The starting design is an 80-residue helical minibinder that lies against a MarR-family DNA-binding transcriptional regulator from Alphaproteobacteria. All structures and binding effects described here are predictions, and none has been measured.

Target sequence: MTLAPDPPAPETAAEVRLGGLARSLGFLLRIAQVRNFERFHARFEGMDLRPGEFSVLWVIRLNPGIRQGLLAQTLSIKPAQMTKVIRRLEDQGKLVRTIPEGDRRSVRLDLTGAGRAFVEARRDDFLGADDYHGDDLTPEESRELARLLLKYSGTHFRATE

Starting design: SDEEIEKIEDEAYEKVLELYKKEKKYVKDPKLKDRAKFLLGAFLKGVWEIGQTDDVEAVLEELEGIYDQLIEIFEIAKAQ

The predicted pose of the binder on its target:
Amino acid sequence: MTLAPDPPAPETAAEVRLGGLARSLGFLLRIAQVRNFERFHARFEGMDLRPGEFSVLWVIRLNPGIRQGLLAQTLSIKPAQMTKVIRRLEDQGKLVRTIPEGDRRSVRLDLTGAGRAFVEARRDDFLGADDYHGDDLTPEESRELARLLLKYSGTHFRATE
Amino acid sequence: SDEEIEKIEDEAYEKVLELYKKEKKYVKDPKLKDRAKFLLGAFLKGVWEIGQTDDVEAVLEELEGIYDQLIEIFEIAKAQ
Repeated sequence: MTLAPDPPAPETAAEVRLGGLARSLGFLLRIAQVRNFERFHARFEGMDLRPGEFSVLWVIRLNPGIRQGLLAQTLSIKPAQMTKVIRRLEDQGKLVRTIPEGDRRSVRLDLTGAGRAFVEARRDDFLGADDYHGDDLTPEESRELARLLLKYSGTHFRATE
Repeated sequence: SDEEIEKIEDEAYEKVLELYKKEKKYVKDPKLKDRAKFLLGAFLKGVWEIGQTDDVEAVLEELEGIYDQLIEIFEIAKAQ
């Protein structure tokens, strides 16, 4: 008895064999994140809003006067990246920076009236109960996925306003 | 410098969205369309990663590769 010959090398992505990798949580999370960036673009196209910016505006909305450093830490955004995001949003007129006298590292953030209006108008689009980050998921599946991701990450957040 | 990197980041963001907006209408094949959507997502994630990475050059090289693949998909779509 002879072993079957190896199949020919794949010519398209659909032909590539993944085996158990297709069920690896690390791999699936990486793929899902890429899809989430595409879904963000599709949902917010034309709104002059880049990935990550709504979360920044939302947290400032809930926490007027928050220190820029604490915001960056809370959202797991590196300080230099947060500075760029804040500058862009300030240039758009959505927030203002306040630097207390004598300490330039204590930048504090508040939304303008325009920033508050922008966030409130899009609250349900981004944070609504029926907001599908994956169009193929039911609302129940989306809530269960979020629950499992919180459990998986070991992260605890304050959910209250 | 940080200012030069920020300029590159902004140019990359604007360039990929301009390309995609202009060319997506030519993609009729559902499999090619899905591939283009995935590549756009990967590119946008990479743009975000420029500000999060310790290895900017590696991310920029990846973005160039993704951009080239998008171009290739759109050229294939136009030939169909």

The binder's second helix runs along the target helix bearing I31, V34, F37 and H41, and its far end reaches the loop around target K78. Its first helix presents acidic side chains to target R50, K84 and R87. Each step makes one or more substitutions in the template, the best design so far, and is judged against it. Substitutions always refer to the binder, and target residues are identified as such.

The first step is D34E + F74Y. Binder D34 forms a salt bridge with target R35, while F74, in the third helix, has no stable contact with the target. The variant's affinity is estimated to be lower than the template's. E34 only grazes R35, and Y74 remains out of contact. The longer acid may place its charge less well, although an effect of Y74 on the binder's own fold cannot be excluded.

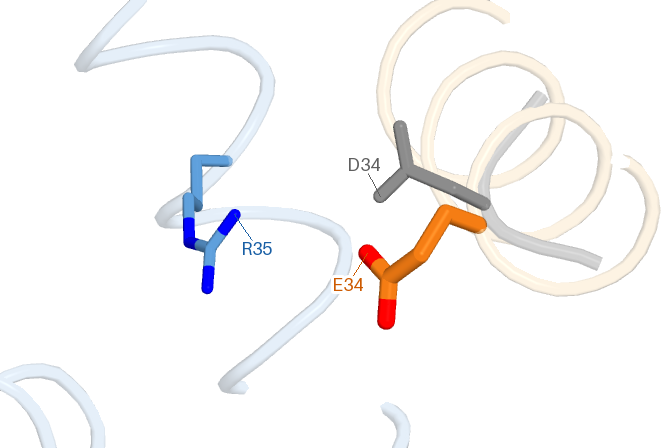
D34E beside target R35, with the old side chain in gray, the new one in orange and the target in blue. Only one of the repeated predictions is pictured each time, with dashes for its possible hydrogen bonds; some don't hold up in repeat predictions, and the text doesn't count them.

E6M replaces a first-helix glutamate that rests against target K84 and pairs with target R87. This form of the binder is predicted to grip the target about as tightly as the template. M6 lies against target K84, R87 and R88, and binder I5, W48 and Q52 each gain a packing contact. The added packing may offset the lost salt bridge. The template is unchanged.

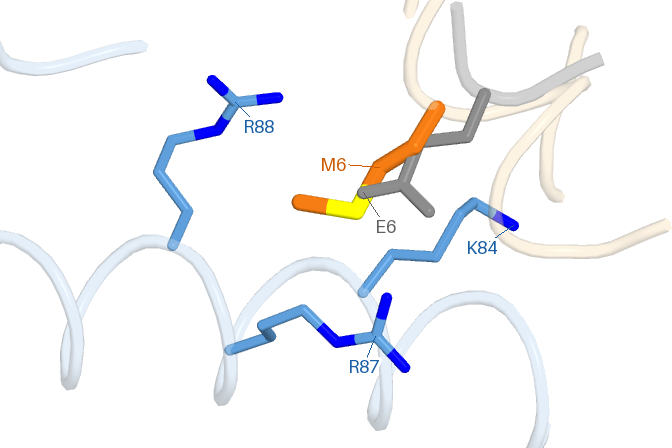
E6M with target K84, R87 and R88.

Y13F + K45S alters a tyrosine lying against target R50 and a lysine lying across target Q33 and F37. When the pair is introduced, predicted binding declines. F13 still meets R50, and S45 hydrogen-bonds to Q33 while touching F37. Serine probably covers less of the aromatic ring than the long lysine chain does, but the missing tyrosine hydroxyl could also matter.

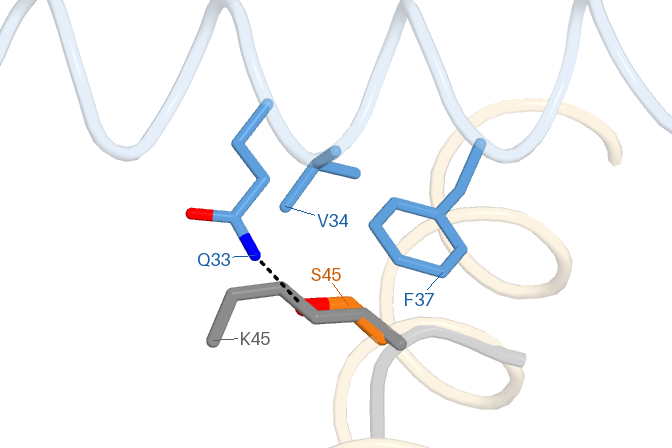
K45S with target Q33, V34 and F37.

In L40A + D54K, the original leucine sits against target H41, and the aspartate, in the loop after the second helix, pairs with target K78. Modelled engagement of the target wanes sharply. The variant cannot be placed reliably on the target, so its contacts are unknown. Alanine removes nonpolar surface and lysine would bring like charges together; either could contribute.

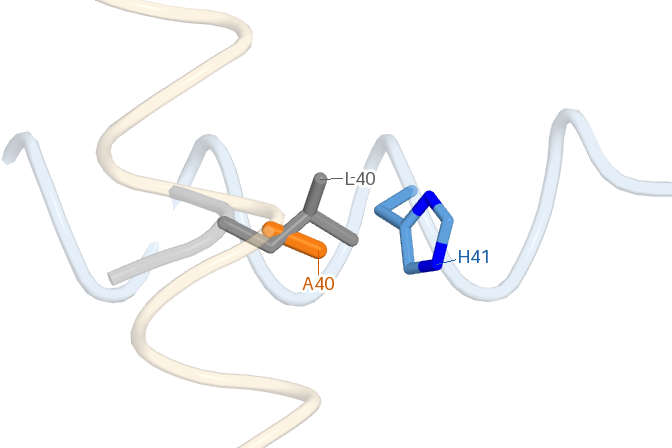
L40A beside target H41.

F38Q + L44M changes two hydrophobic residues of the second helix. Binder F38 covers target I31, V34 and R35, and L44 contacts target F37 and H41. The pair is a large predicted loss for binding, and no dependable bound arrangement emerges. A polar glutamine plausibly suits the I31 and V34 surface poorly, though its effect cannot be separated from that of the flexible methionine.

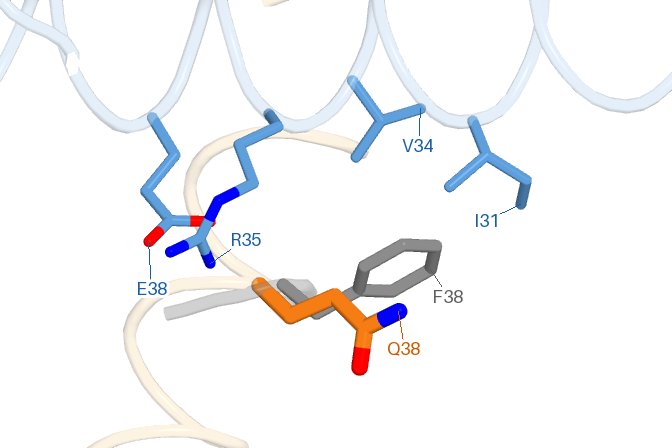
F38Q with target I31, V34, R35 and E38.

D34K reverses the charge of the residue paired with target R35. By the model's reckoning, the variant is a weaker binder than the template. K34 makes no lasting target contact, and binder F38 also loses touch with R35. Because this substitution stands alone, it suggests that the aspartate both offsets the arginine's charge and holds it where the phenylalanine can pack against it.

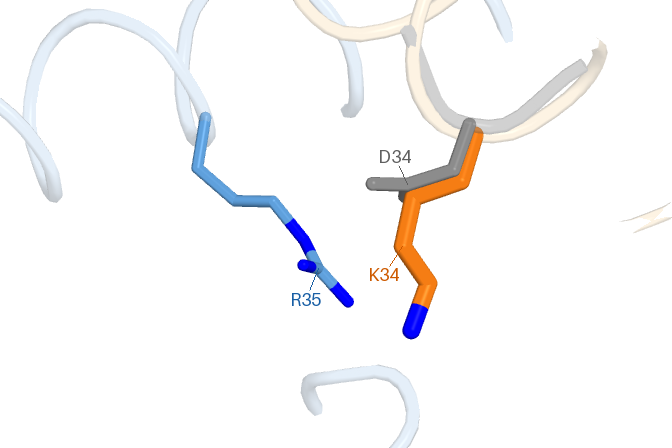
D34K beside target R35.

Y20V + F38W shrinks a first-helix tyrosine that brushes target H41 and enlarges the phenylalanine on target I31, V34 and R35. Estimated affinity falls below that of the template. V20 is out of contact. W38 keeps I31 and V34 but not R35, and the salt bridge from binder D34 to that arginine disappears. The larger ring may displace R35, or the smaller valine may loosen packing between the binder's helices.

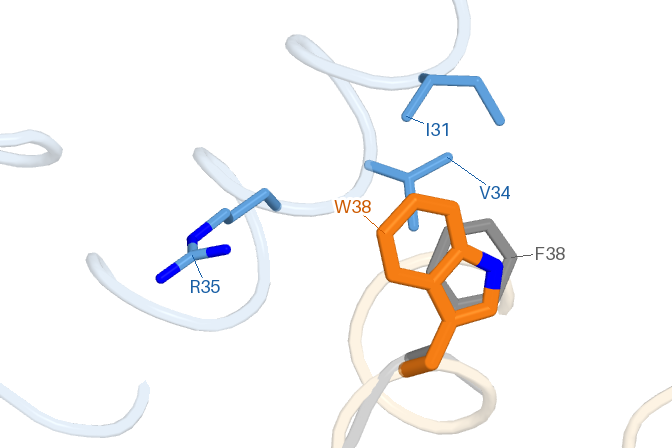
F38W with target I31, V34 and R35.

L17A + K37R involves a leucine in marginal contact with target H41 and a lysine lying against target E38. The resulting binder is expected to hold the target less tightly. A17 has no stable contact, and the new arginine lies against E38 much as the lysine does. Binder D34 and F38 both lose target R35, which suggests a local shift that cannot be assigned to either substitution.

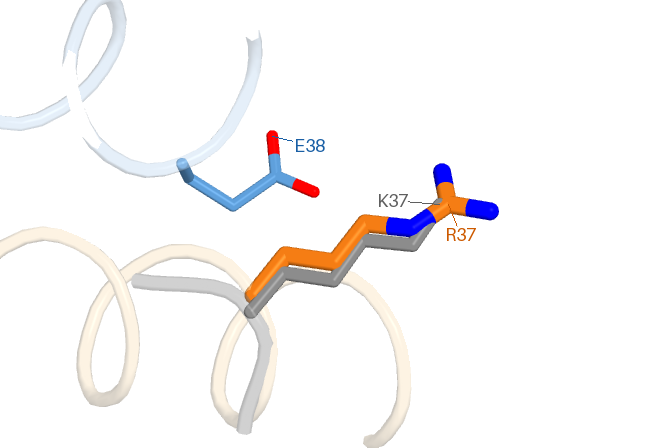
K37R beside target E38.

L44F puts an aromatic ring in place of the leucine between target F37 and H41. With this single change, computed binding declines. F44 touches the same two residues, so the contacts do not explain the result. One possibility is that the space accommodates a branched aliphatic side chain better than a broad, rigid ring.

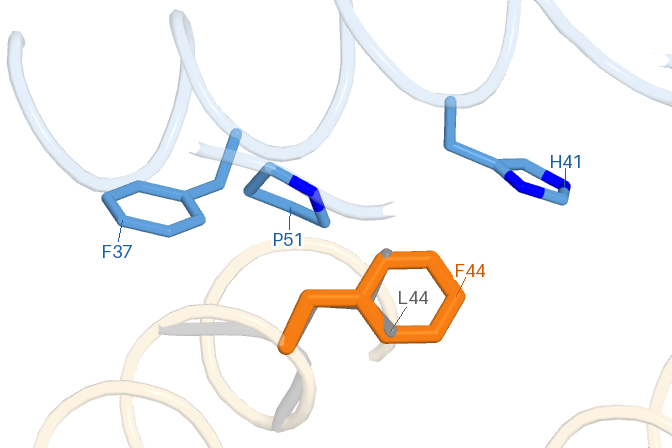
L44F with target F37, H41 and P51.

K45L + Q52H replaces the lysine on target Q33 and F37, along with a glutamine at the end of the second helix. That glutamine hydrogen-bonds to the backbone of target S76 and K78, and also packs against K78 and bonds to it through its own backbone. Predicted engagement weakens. L45 keeps both partners, but H52 only skims the target loop. Binder W48 loses its hold on target Q81, although binder D10 gains a salt bridge to target K84. The lost loop hydrogen bonds are a likely cause, with a contribution from L45 still possible.

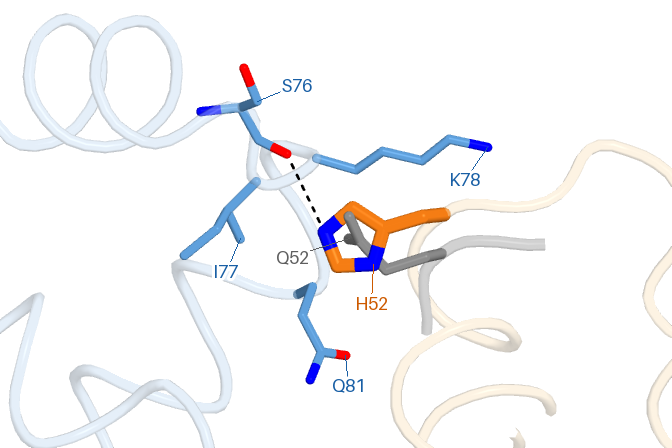
Q52H with target S76, I77, K78 and Q81.

F38Y + G51Q adds a hydroxyl to the ring on target I31, V34 and R35, and a side chain to a glycine lying close to target K78, Q81 and K84. The combination amounts to a loss in modelled binding. Y38 retains its partners, Q51 packs against Q81 and bonds to its backbone, and binder D10 pairs with K84. However, binder W48 loses its hydrogen bond to Q81, Q52 its bond to target S76, and D54 its salt bridge to K78. The glutamine may crowd this end of the interface, though the hydroxyl's effect is not isolated.

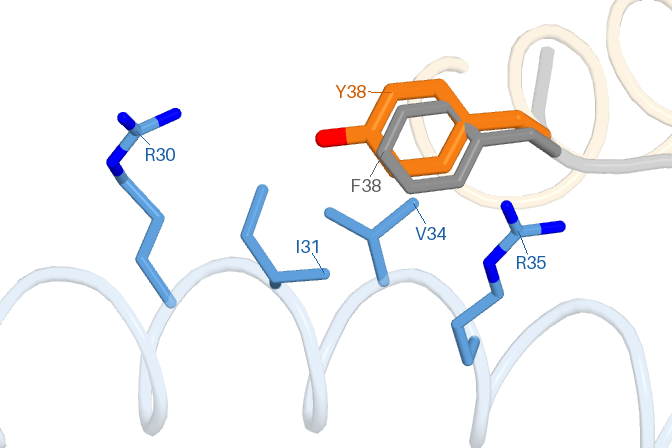
F38Y with target R30, I31, V34 and R35.

D54E lengthens the loop aspartate that pairs with target K78. The model rates the variant about as good a binder as the template, and it is not adopted. E54 makes only glancing contact with K78. This particular salt bridge therefore seems to add little, at least while the position stays acidic.

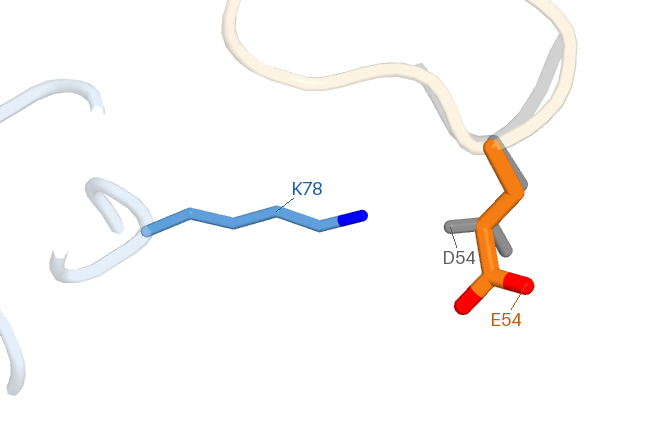
D54E beside target K78.

Q52N shortens by one carbon the glutamine bonded to the backbone of target S76 and K78. The variant's affinity is estimated to be lower than the template's. N52 keeps its hydrogen bonds with K78 but loses the bond to S76 and the packing on K78, and binder W48 no longer bonds to target Q81. Since the amide group is unchanged, glutamine's reach appears to be what suits this loop.

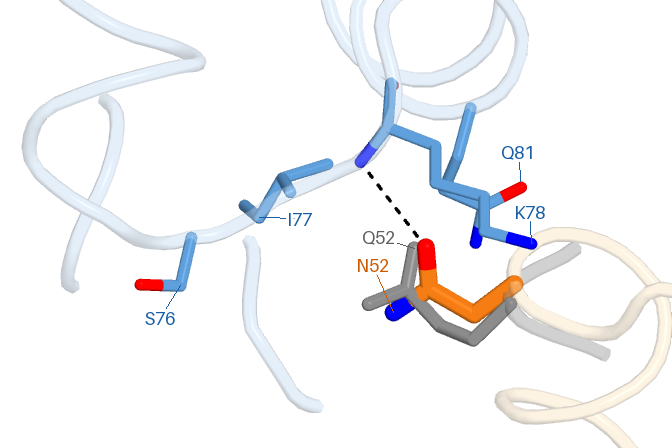
Q52N with target S76, I77, K78 and Q81.

E6D + L17T changes the glutamate on target K84 and R87 and the leucine at the edge of target H41. This form is predicted to grip the target more tightly, and it becomes the template. D6 keeps both contacts and adds a backbone hydrogen bond to K84, while T17 now packs against H41. The salt bridge to K84 passes from binder E9 to D10. The two smaller side chains may let the first helix settle closer, but neither can be credited alone.

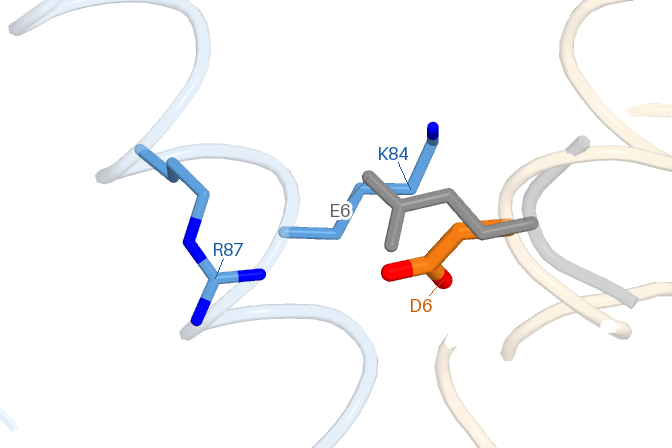
E6D with target K84 and R87.

Y13F + W48S alters the tyrosine on target R50 and a tryptophan that spans target F37, I77 and Q81, with a backbone hydrogen bond to Q81. When both enter the new template, predicted binding declines. F13 still contacts R50, whereas S48 reaches only F37. Binder D6 loses its salt bridge to target R87, and E9 exchanges packing on target K84 for a salt bridge. Removing the large ring probably leaves a gap, although Y13F, present in an earlier unfavorable pair, may share the cost.

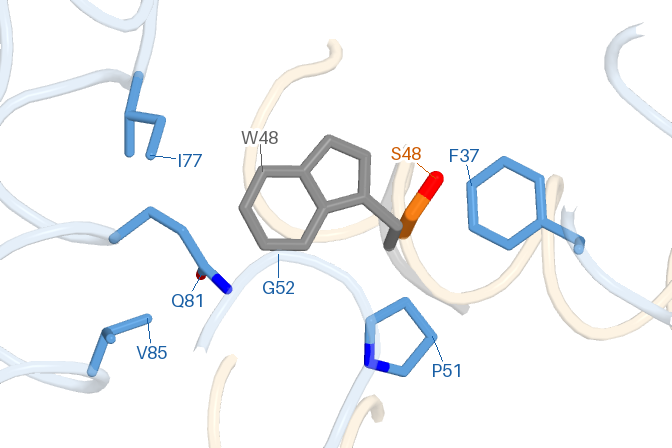
W48S with target F37, P51, G52, I77, Q81 and V85.

E14K reverses a first-helix charge that, in the current template, pairs with target R50. Modelled engagement persists essentially unchanged, so the template stands. K14 scarcely reaches R50. Target K84 regains its salt bridge with binder E9 while losing the one with D10 and the hydrogen bond with D6. The tolerance suggests that position 14 is peripheral, where a lysine can turn toward solvent.

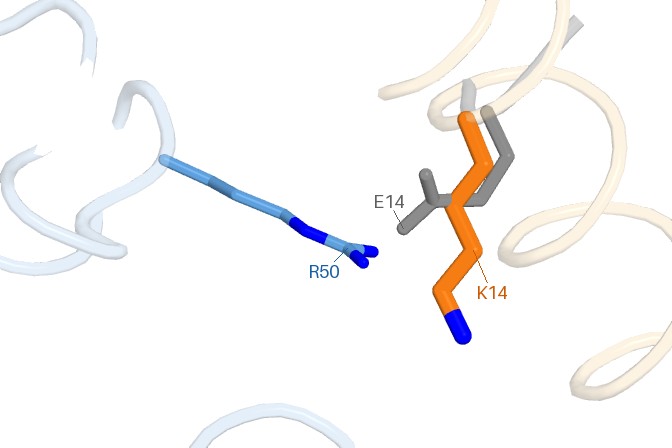
E14K beside target R50.

E9Q removes the charge from a glutamate that rests against target K84 without a salt bridge in this template. The substitution is a predicted gain for binding and is carried forward. Q9 keeps the packing and hydrogen-bonds to both target Q81 and K84, although binder D6 loses its salt bridge to target R87. With binder D10 already paired to K84, a neutral amide that can both donate and accept hydrogen bonds seems more useful here than another acid.

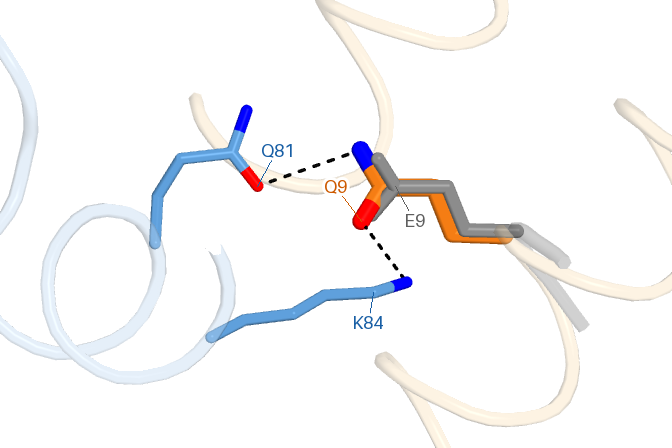
E9Q with target Q81 and K84.

Q9M + D34E replaces that glutamine, bonded to target Q81 and K84, and the aspartate paired with target R35. By the model's reckoning, the variant is a much weaker binder than the template. M9 packs against K84 but makes neither hydrogen bond. E34 keeps the salt bridge this time, yet binder F38 loses contact with R35. New contacts from binder E14 to target R50 and from binder Q52 to Q81 do not compensate. The missing hydrogen bonds and disturbed packing may both contribute.

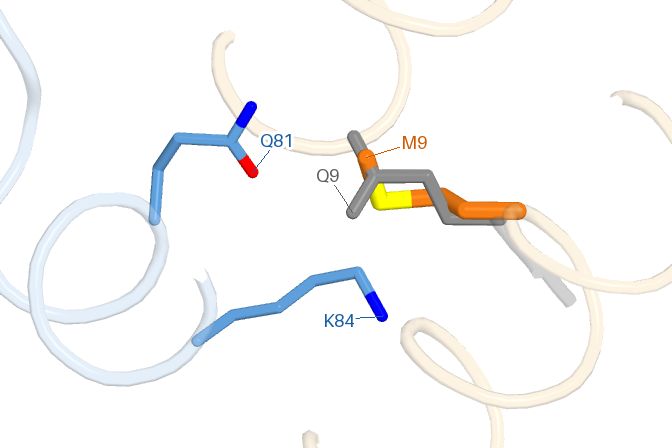
Q9M with target Q81 and K84.

The best design overall carries E6D + E9Q + L17T, all in the first helix. It is predicted to bind better than the starting design, and its interface is modelled with confidence.

Final design: SDEEIDKIQDEAYEKVTELYKKEKKYVKDPKLKDRAKFLLGAFLKGVWEIGQTDDVEAVLEELEGIYDQLIEIFEIAKAQ

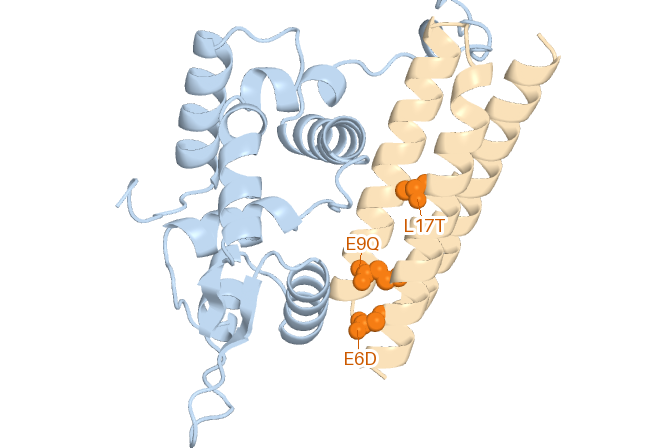
The final complex, with the target in pale blue, the binder in pale orange and the side chains that differ from the start as orange spheres.

The predictions favor a binder whose second helix lays closely fitted nonpolar side chains along the target: phenylalanine at 38 over target I31 and V34, leucines at 40 and 44 around target H41 and F37, and tryptophan at 48 between target F37, I77 and Q81. Of these, only position 44 is tested alone, and there leucine is preferred to phenylalanine. Among the polar contacts, the clearest preferences are aspartate at 34 for target R35, glutamine at 52 for the backbone of target S76 and K78, and glutamine at 9 for target Q81 and K84. Aspartate at 6 and threonine at 17 are favored as a pair, while the salt bridges from positions 6, 14 and 54 appear individually dispensable.

The predictions argue against a positive charge at 34, extra bulk at 44 and a shorter amide at 52. Less directly, because the evidence comes from paired substitutions, they discourage replacing F38, trimming L40 or W48, and adding a side chain at G51.